User: The target is the S1 motif domain of exoribonuclease 2 from Xenorhabdus bovienii, and the binder is a nanobody, numbered sequentially along its chain.

Target sequence: DKTFSAEIVDITRGGLRIRLVDNGAIAFVPGSFLHAVRDELQCSQETGSVLIKGEAVHRLNDIINVRIEEVRMETRNIVARPV

Starting nanobody: EVQLVESGGGLVQTGGSLRLSCTASGSLSNFFDMGWYRQVPGTQYELVAGISNKLKTKYEDSVKGRFTISRDNAKNTLYLQMNSLKPEDTGMYYCAGEYVAIMDESWGQGTQVTVSS

In silico complex, binder last:
């Protein structure tokens, strides 16, 4: 249940790529954790922003708080959820 | 790069059933959440059914009790069983998911479902 501070280092159509501040680890925040209604969510790498219903809610380089949802040991993939 | 390929669509009468399949070119275990989406041309995509990597499901209200999503990681296949089909279920159905290895979404090309009255 530990909360981590993370920097948004990339925004893709699928969600956020983040870097945990404390240790530098890279994690993925899936778009499904950002908003439940897919057609209201716009993740744009070109503009560096996440829009929900047209309102910017995240931008590249923002610091956000996350909890770790899953760690896939064989691939070292980390999935995180905003808190 | 992963490819998702849908199959199983077609023309069916009201009250009929179809089973859609979505096969991944890579391991399905590399997807976090997956789902089936549908679109009638000129409208927005709508999530019909979703399933998490822990097999938790969710459904659009209009399909609850009629549609069942399932995920077989051993066969690299996502399914949508569609029963008691209605004309309003007509649309292009897409398989899509959050592919963890690339930290991005992946979408298939779609399969047409047409329900005649």
């Amino acid at each position: 249940d530990k909360t981590f501070s993370a920097e948004i280092v990339d925004i893709t159509r699928g969600g956020l790529r983040i870097r945990l501040v404390d240790n530098g680890a890279i994690a993925f925040v899936p778009g499904s954790f950002l908003h439940a209604v897919r057609d209201e969510l716009q993740c744009s790498q070109e503009t560096g922003s996440v829009l929900i219903k047209g309102e910017a809610v995240h931008r590249l380089n923002d610091i956000i708080n996350v909890r770790i949802e899953e760690v896939r040991m064989e691939t070292r993939n980390i999935v995180a959820r905003p808190v | 790069e992963v490819q998702l390929v849908e199959s199983g669509g077609g023309l069916v009468q009201t009250g009929g059933s179809l089973r859609l399949s979505c096969t991944a070119s890579g391991s399905l275990s590399n997807f976090f959440d997956m789902g089936w989406y549908r679109q009638v041309p000129g409208t927005q995509y709508e999530l019909v059914a979703g399933i998490s990597n822990k097999l938790k499901t969710k459904y659009e209200d209009s399909v609850k009790g009629r549609f069942t999503i399932s995920r077989d990681n051993a066969k690299n296949t996502l399914y949508l069983q569609m029963n008691s089909l209605k004309p309003e279920d007509t649309g292009m159905y897409y398989c899509a998911g959050e592919y963890v290895a690339i930290m991005d979404e992946s979408w298939g090309q779609g399969t047409q479902v047409t329900v005649s009255s």

What is the site like?

Reply: On the target, strands present Thr12, Arg17, Ile26, Phe28, Pro30, Arg72, Asn77 and Val79. A loop adds Arg13 and Gly14, and helical segments contribute Ser32, Phe33 and Arg38. The site thus mixes nonpolar patches with several positive charges. Every structure and every outcome discussed here is computed, not measured.

User: What happens with I102S, in the nanobody's CDR3?

Reply: The calculation strongly disfavors it. Ile102 hydrogen-bonds to target Arg17 through its backbone, whereas the serine design has no reliable binding pose. Serine has the same backbone atoms, so the side chain may matter indirectly, perhaps by shaping the loop. The starting design remains the template, the best so far, on which each replacement is made.

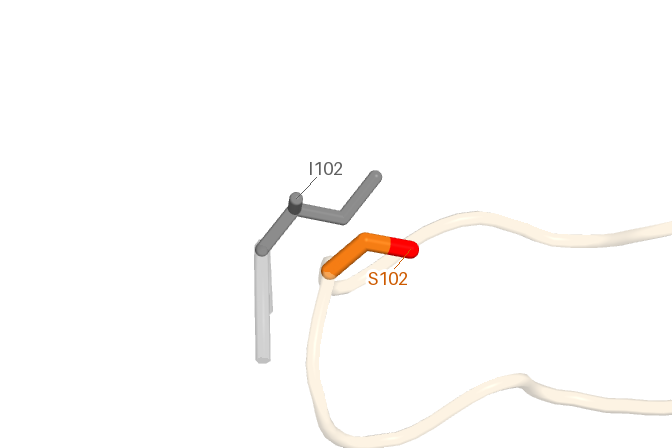
Close-up of I102S, with the old side chain gray and the new one orange; target residues, otherwise blue, are too distant to be drawn. The close-ups each come from a single predicted structure, whose polar contacts are dashed; a bond that most other predictions lack is treated as absent in the text.

User: And Y99D, in the same loop?

Reply: The modelled interaction gets much stronger. Tyr99 has no consistent contact with the target, and Asp99 only grazes target Phe28, so contacts do not explain the gain. A negative charge may suit this arginine-rich site, or aspartate may support the loop's shape. Y99D joins the template.

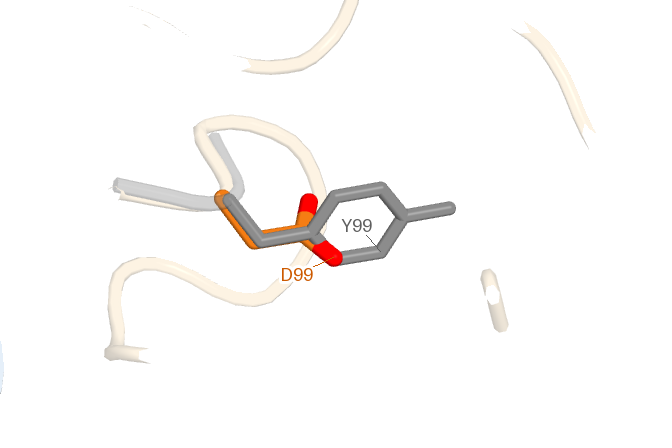
Close-up of Y99D, with no target residue near enough to draw.

User: What does D104S do, further along CDR3?

Reply: It is computed to be very unfavorable. Asp104 rests against target Thr12 and hydrogen-bonds to it and to the Gly14 backbone. Serine merely brushes these residues and Phe28, probably being too short to make the same bonds. Binder Phe32 gains contact with target Pro30, but binder Met103 loses its backbone bond to Arg17, and binder Glu105 its packing against Arg13. Asp104 stays.

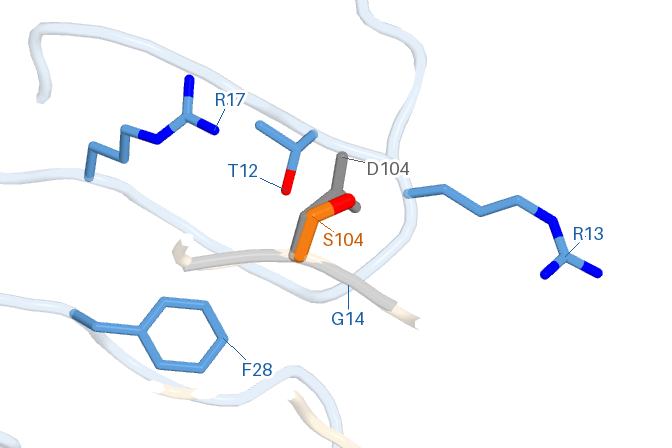
D104S beside target Thr12, Arg13, Gly14, Arg17 and Phe28.

User: How does the charge reversal E105R fare?

Reply: The modelled interaction becomes much weaker. Binder Glu105 lies against target Arg13 and Gly14 and forms a salt bridge with Arg38. Arg105 still meets Arg13 but puts a positive charge near Arg38, which likely repels it. Binder Glu98 takes up a salt bridge with Arg38, while binder Asp104 loses its hydrogen bond to Thr12. The template is unchanged.

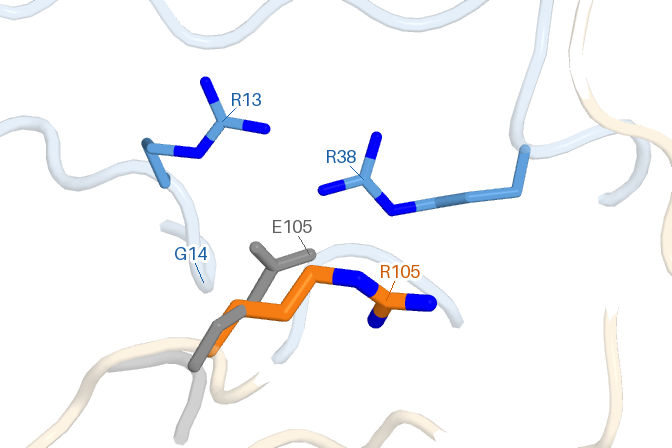
E105R with target Arg13, Gly14 and Arg38.

User: What about E105P?

Reply: This is also heavily disfavored by the calculation. Where glutamate engages target Arg13, Gly14 and Arg38, proline leaves the nanobody without a dependable pose. Its ring restricts the backbone and removes the amide hydrogen, which may distort CDR3. Glu105 is kept.

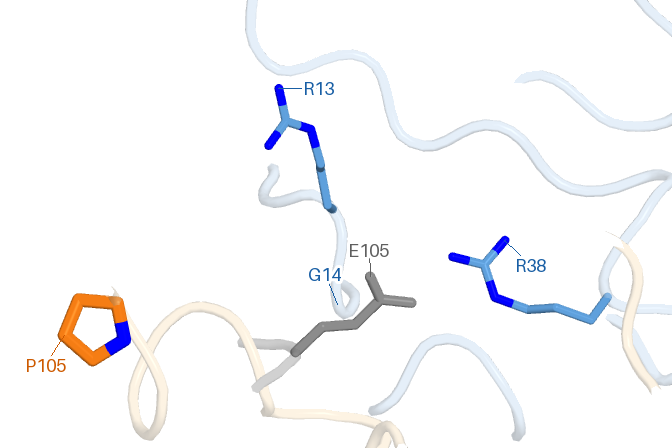
E105P, laid onto the template's pose, with target Arg13, Gly14 and Arg38.

User: What comes of E98A, near the start of CDR3?

Reply: It is computed to be unfavorable. Glu98 sits against target Pro30 and Ser32 and hydrogen-bonds to both the side chain and backbone of Ser32. Alanine contacts Phe28 instead, and binder Glu105 slips off Arg13. A methyl group cannot accept hydrogen bonds, which plausibly explains the cost. The template retains Glu98.

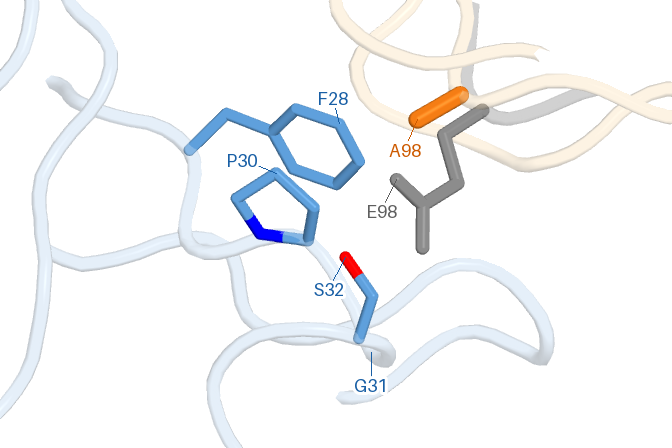
E98A near target Phe28, Pro30, Gly31 and Ser32.

User: Back at position 102, what does I102R do?

Reply: The calculation favors it, and it enters the template alongside Y99D. Arg102 makes the same backbone hydrogen bond to target Arg17 as isoleucine, so no new contact accounts for the gain. Taken with the serine result, this suggests that a larger side chain helps here and need not be hydrophobic.

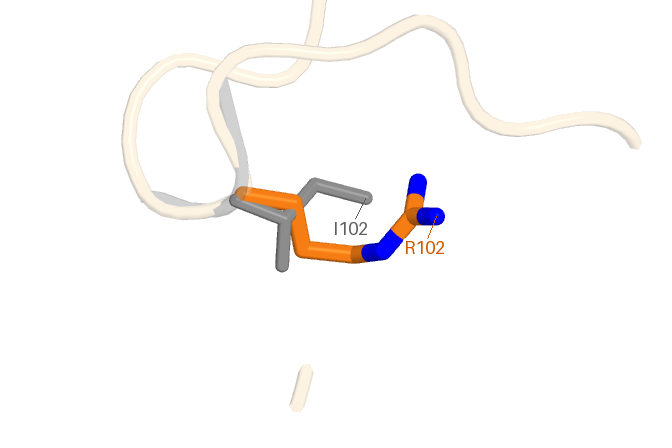
Close-up of I102R, with no target residue within drawing range.

User: With Arg102 in place, how does D104S turn out?

Reply: Once again the modelled interaction is far weaker. Serine gives up aspartate's hydrogen bonds to target Thr12 and Gly14 for glancing contacts. Binder Met103 picks up target Ala27 but again loses its backbone bond to Arg17. The need for Asp104 appears to hold in both backgrounds, and it stays.

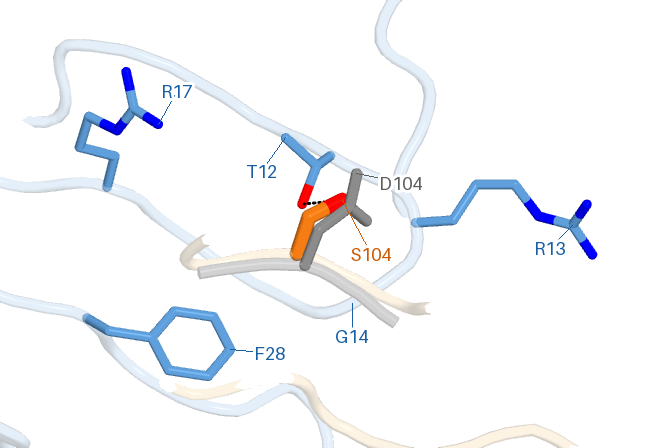
D104S in the Arg102 background, with target Thr12, Arg13, Gly14, Arg17 and Phe28.

User: And D104N?

Reply: It is disfavored by the calculation, though less severely than serine. Asparagine preserves the contacts with target Thr12 and Gly14 and adds a hydrogen bond to the Arg13 backbone. Binder Met103 nevertheless loses its backbone bond to Arg17 while gaining contact with Ala27. Aspartate's shape seems to do part of the job and its charge the rest, so the template keeps it.

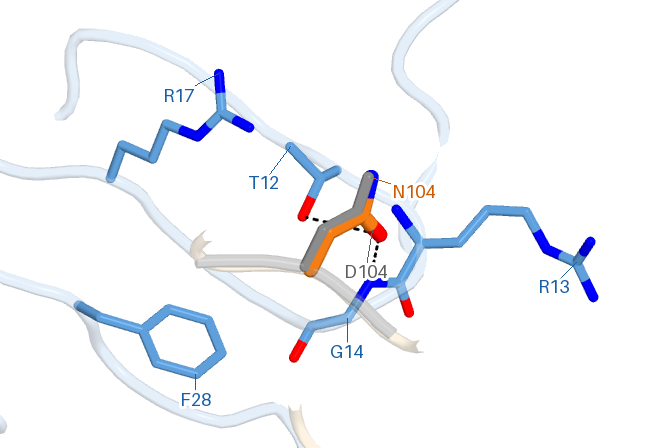
D104N among target Thr12, Arg13, Gly14, Arg17 and Phe28.

User: What is the effect of M103L, next door?

Reply: The replacement is computed to be highly unfavorable. Met103 nestles against target Arg17, Ile26 and Phe28, with backbone hydrogen bonds to Thr12 and Arg17. Leucine holds on to Arg17 and Phe28 but loses Ile26 and the bond to Thr12. Both side chains are hydrophobic, so methionine's longer, unbranched shape is probably what fits. Met103 remains.

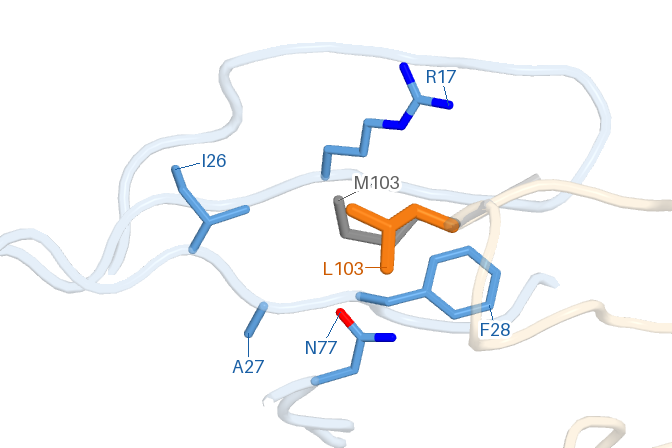
M103L with target Arg17, Ile26, Ala27, Phe28 and Asn77.

User: How about E105A?

Reply: The modelled interaction is essentially unchanged, and the template keeps glutamate. Alanine still touches target Arg13 but loses Gly14 and the Arg38 salt bridge, while binder Phe32 gains contact with Pro30. The salt bridge therefore looks dispensable. Arginine and proline probably suffer from what they introduce, a positive charge or a constrained backbone, more than from what they remove.

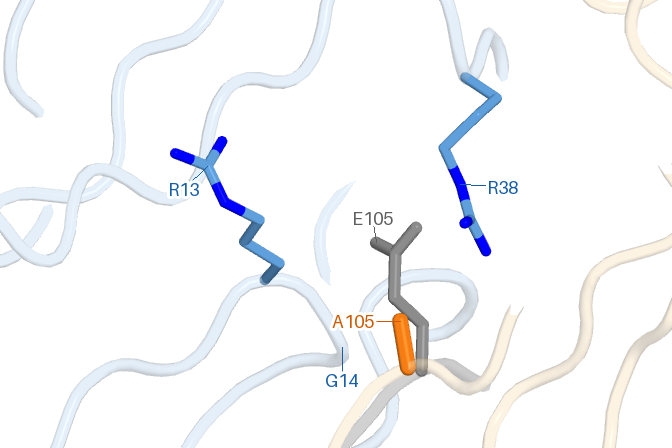
E105A beside target Arg13, Gly14 and Arg38.

User: Moving to CDR1, what does S29N do?

Reply: The calculation is about neutral on it. Serine and asparagine both hydrogen-bond to target Arg72 through their backbone, which may be why the side chain matters little. Binder Glu105 loses its packing against Arg13 and Gly14 without evident cost. Ser29 stays in the template.

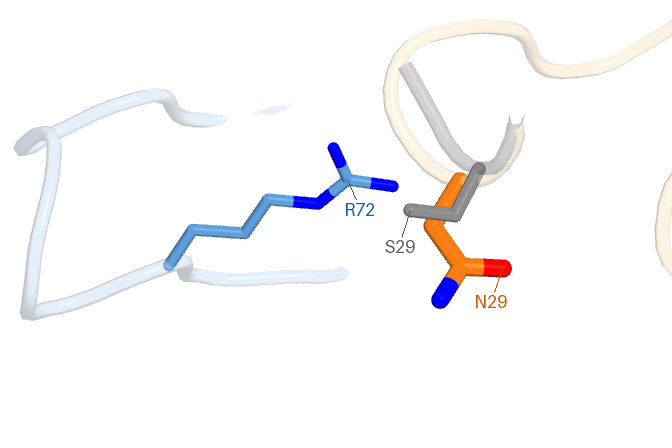
S29N next to target Arg72.

User: What follows from D99G?

Reply: A much weaker modelled interaction. Asp99 only skims target Phe28, yet with glycine no trustworthy pose emerges. The benefit of Y99D is thus unlikely to come merely from removing a bulky ring. Aspartate may supply useful charge or restrain a loop that glycine leaves too flexible, and it is retained.

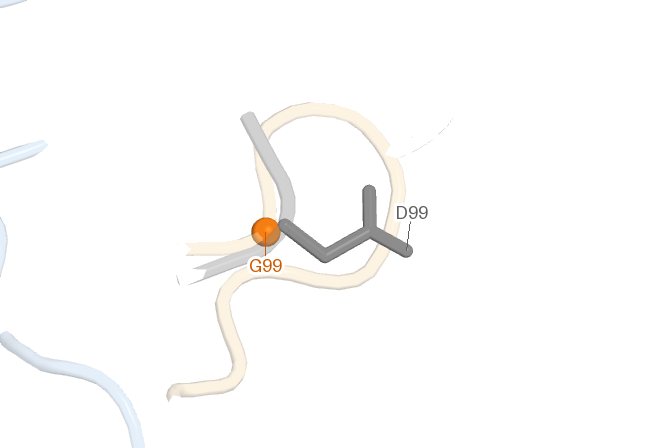
Close-up of D99G, with no target residue close enough to show.

User: And E98D, which keeps the charge?

Reply: The calculation disfavors it. Aspartate still contacts target Pro30 but loses glutamate's hydrogen bonds to Ser32. Elsewhere, binder Asn53 gains a hydrogen bond to target Glu70, while binder Lys58 and Met103 lose theirs to Ala36 and Thr12. Since alanine also lacks the Ser32 bonds, glutamate's reach seems to be what counts. Glu98 stays.

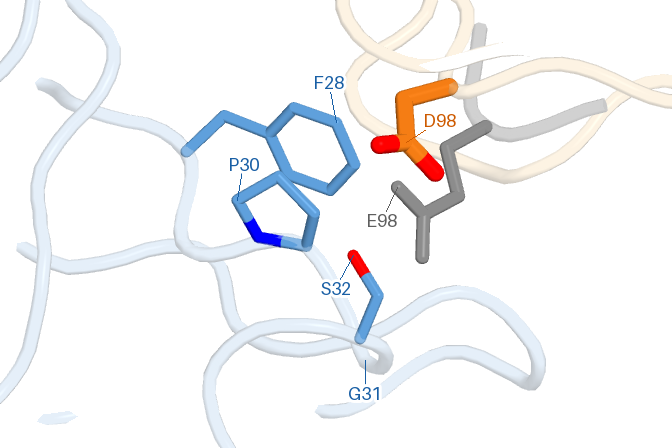
E98D with target Phe28, Pro30, Gly31 and Ser32.

User: What does F32I do in CDR1?

Reply: It is computed to be favorable and is carried into the template. Binder Phe32 lies against target Phe33, Glu69 and Val79, whereas isoleucine settles against Pro30 and Phe33. Binder framework residue Leu47 gains contact with target Arg38, although binder Asp33 loses its hydrogen bond to Ser32. The smaller, branched side chain may fit this nonpolar patch better and let the nanobody seat a little differently.

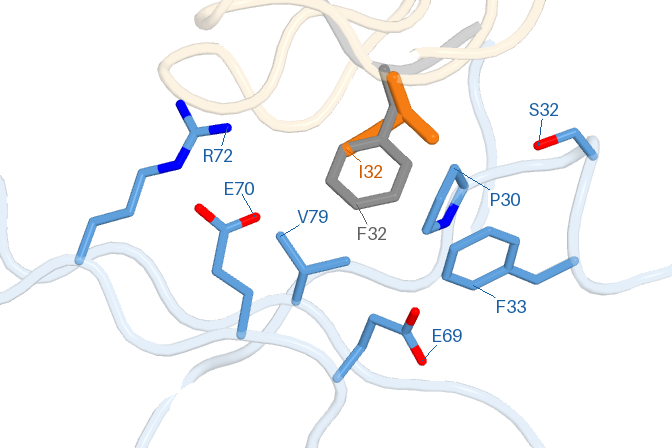
F32I with target Pro30, Ser32, Phe33, Glu69, Glu70, Arg72 and Val79.

User: What about A101K, in CDR3?

Reply: The modelled interaction weakens. Ala101 makes only light contact with target Asn77, and lysine touches Thr75 and Asn77 just as lightly, while binder Leu47 loses Arg38. The added length and charge seem to find no partner, though the contacts do not settle the cause. Ala101 is kept.

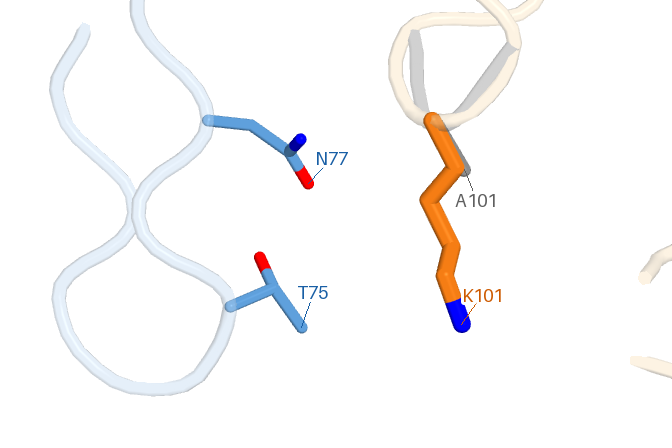
A101K near target Thr75 and Asn77.

User: And D104E?

Reply: It is strongly disfavored by the calculation. In place of aspartate's bonds to target Thr12 and Gly14, there is no convincing pose at all. The charge is the same, so the extra methylene presumably misplaces the carboxylate. With serine and asparagine, this points to a need for both aspartate's length and its charge. The template does not change.

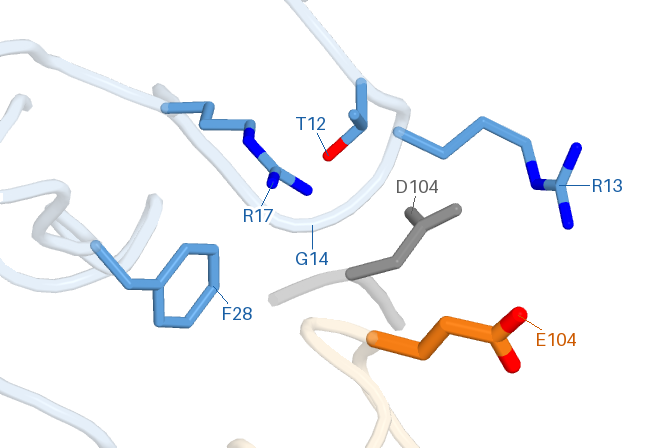
D104E with target Thr12, Arg13, Gly14, Arg17 and Phe28.

User: Which design is best overall, and what does this target want from a binder?

Reply: The best is F32I+Y99D+I102R. Its modelled interaction is much stronger than the starting design's, and its interface is predicted with confidence.

Final sequence: EVQLVESGGGLVQTGGSLRLSCTASGSLSNFIDMGWYRQVPGTQYELVAGISNKLKTKYEDSVKGRFTISRDNAKNTLYLQMNSLKPEDTGMYYCAGEDVARMDESWGQGTQVTVSS

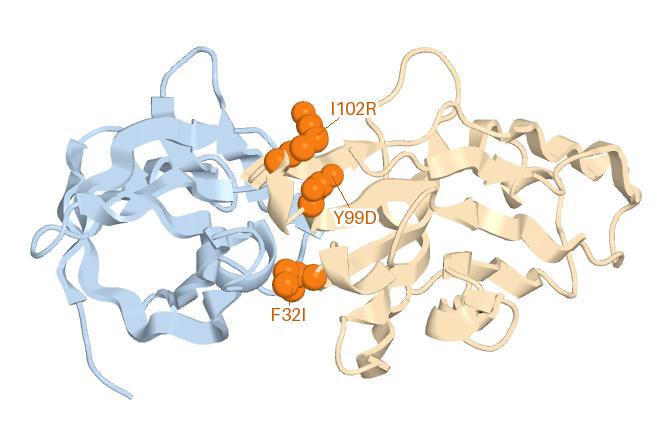
The whole final complex, with the target pale blue, the binder pale orange and the side chains that differ from the start as orange spheres.

The predictions favor an interface carried by CDR3. They call for glutamate at binder position 98 to reach target Ser32, methionine at 103 to lie against Arg17, Ile26 and Phe28, and aspartate at 104 to bond with Thr12 and Gly14. Even conservative replacements at these positions are computed to be unfavorable.

They also prefer aspartate at binder position 99 and arginine at 102, although neither side chain makes substantial contact with the target. In CDR1, they favor isoleucine over phenylalanine at 32, against target Pro30 and Phe33. There is some freedom at binder position 29, which takes serine or asparagine, and at 105, which takes glutamate or alanine.

The predictions argue against glycine at 99, lysine at 101, serine at 102, and either proline or arginine at 105, where a positive charge faces target Arg38.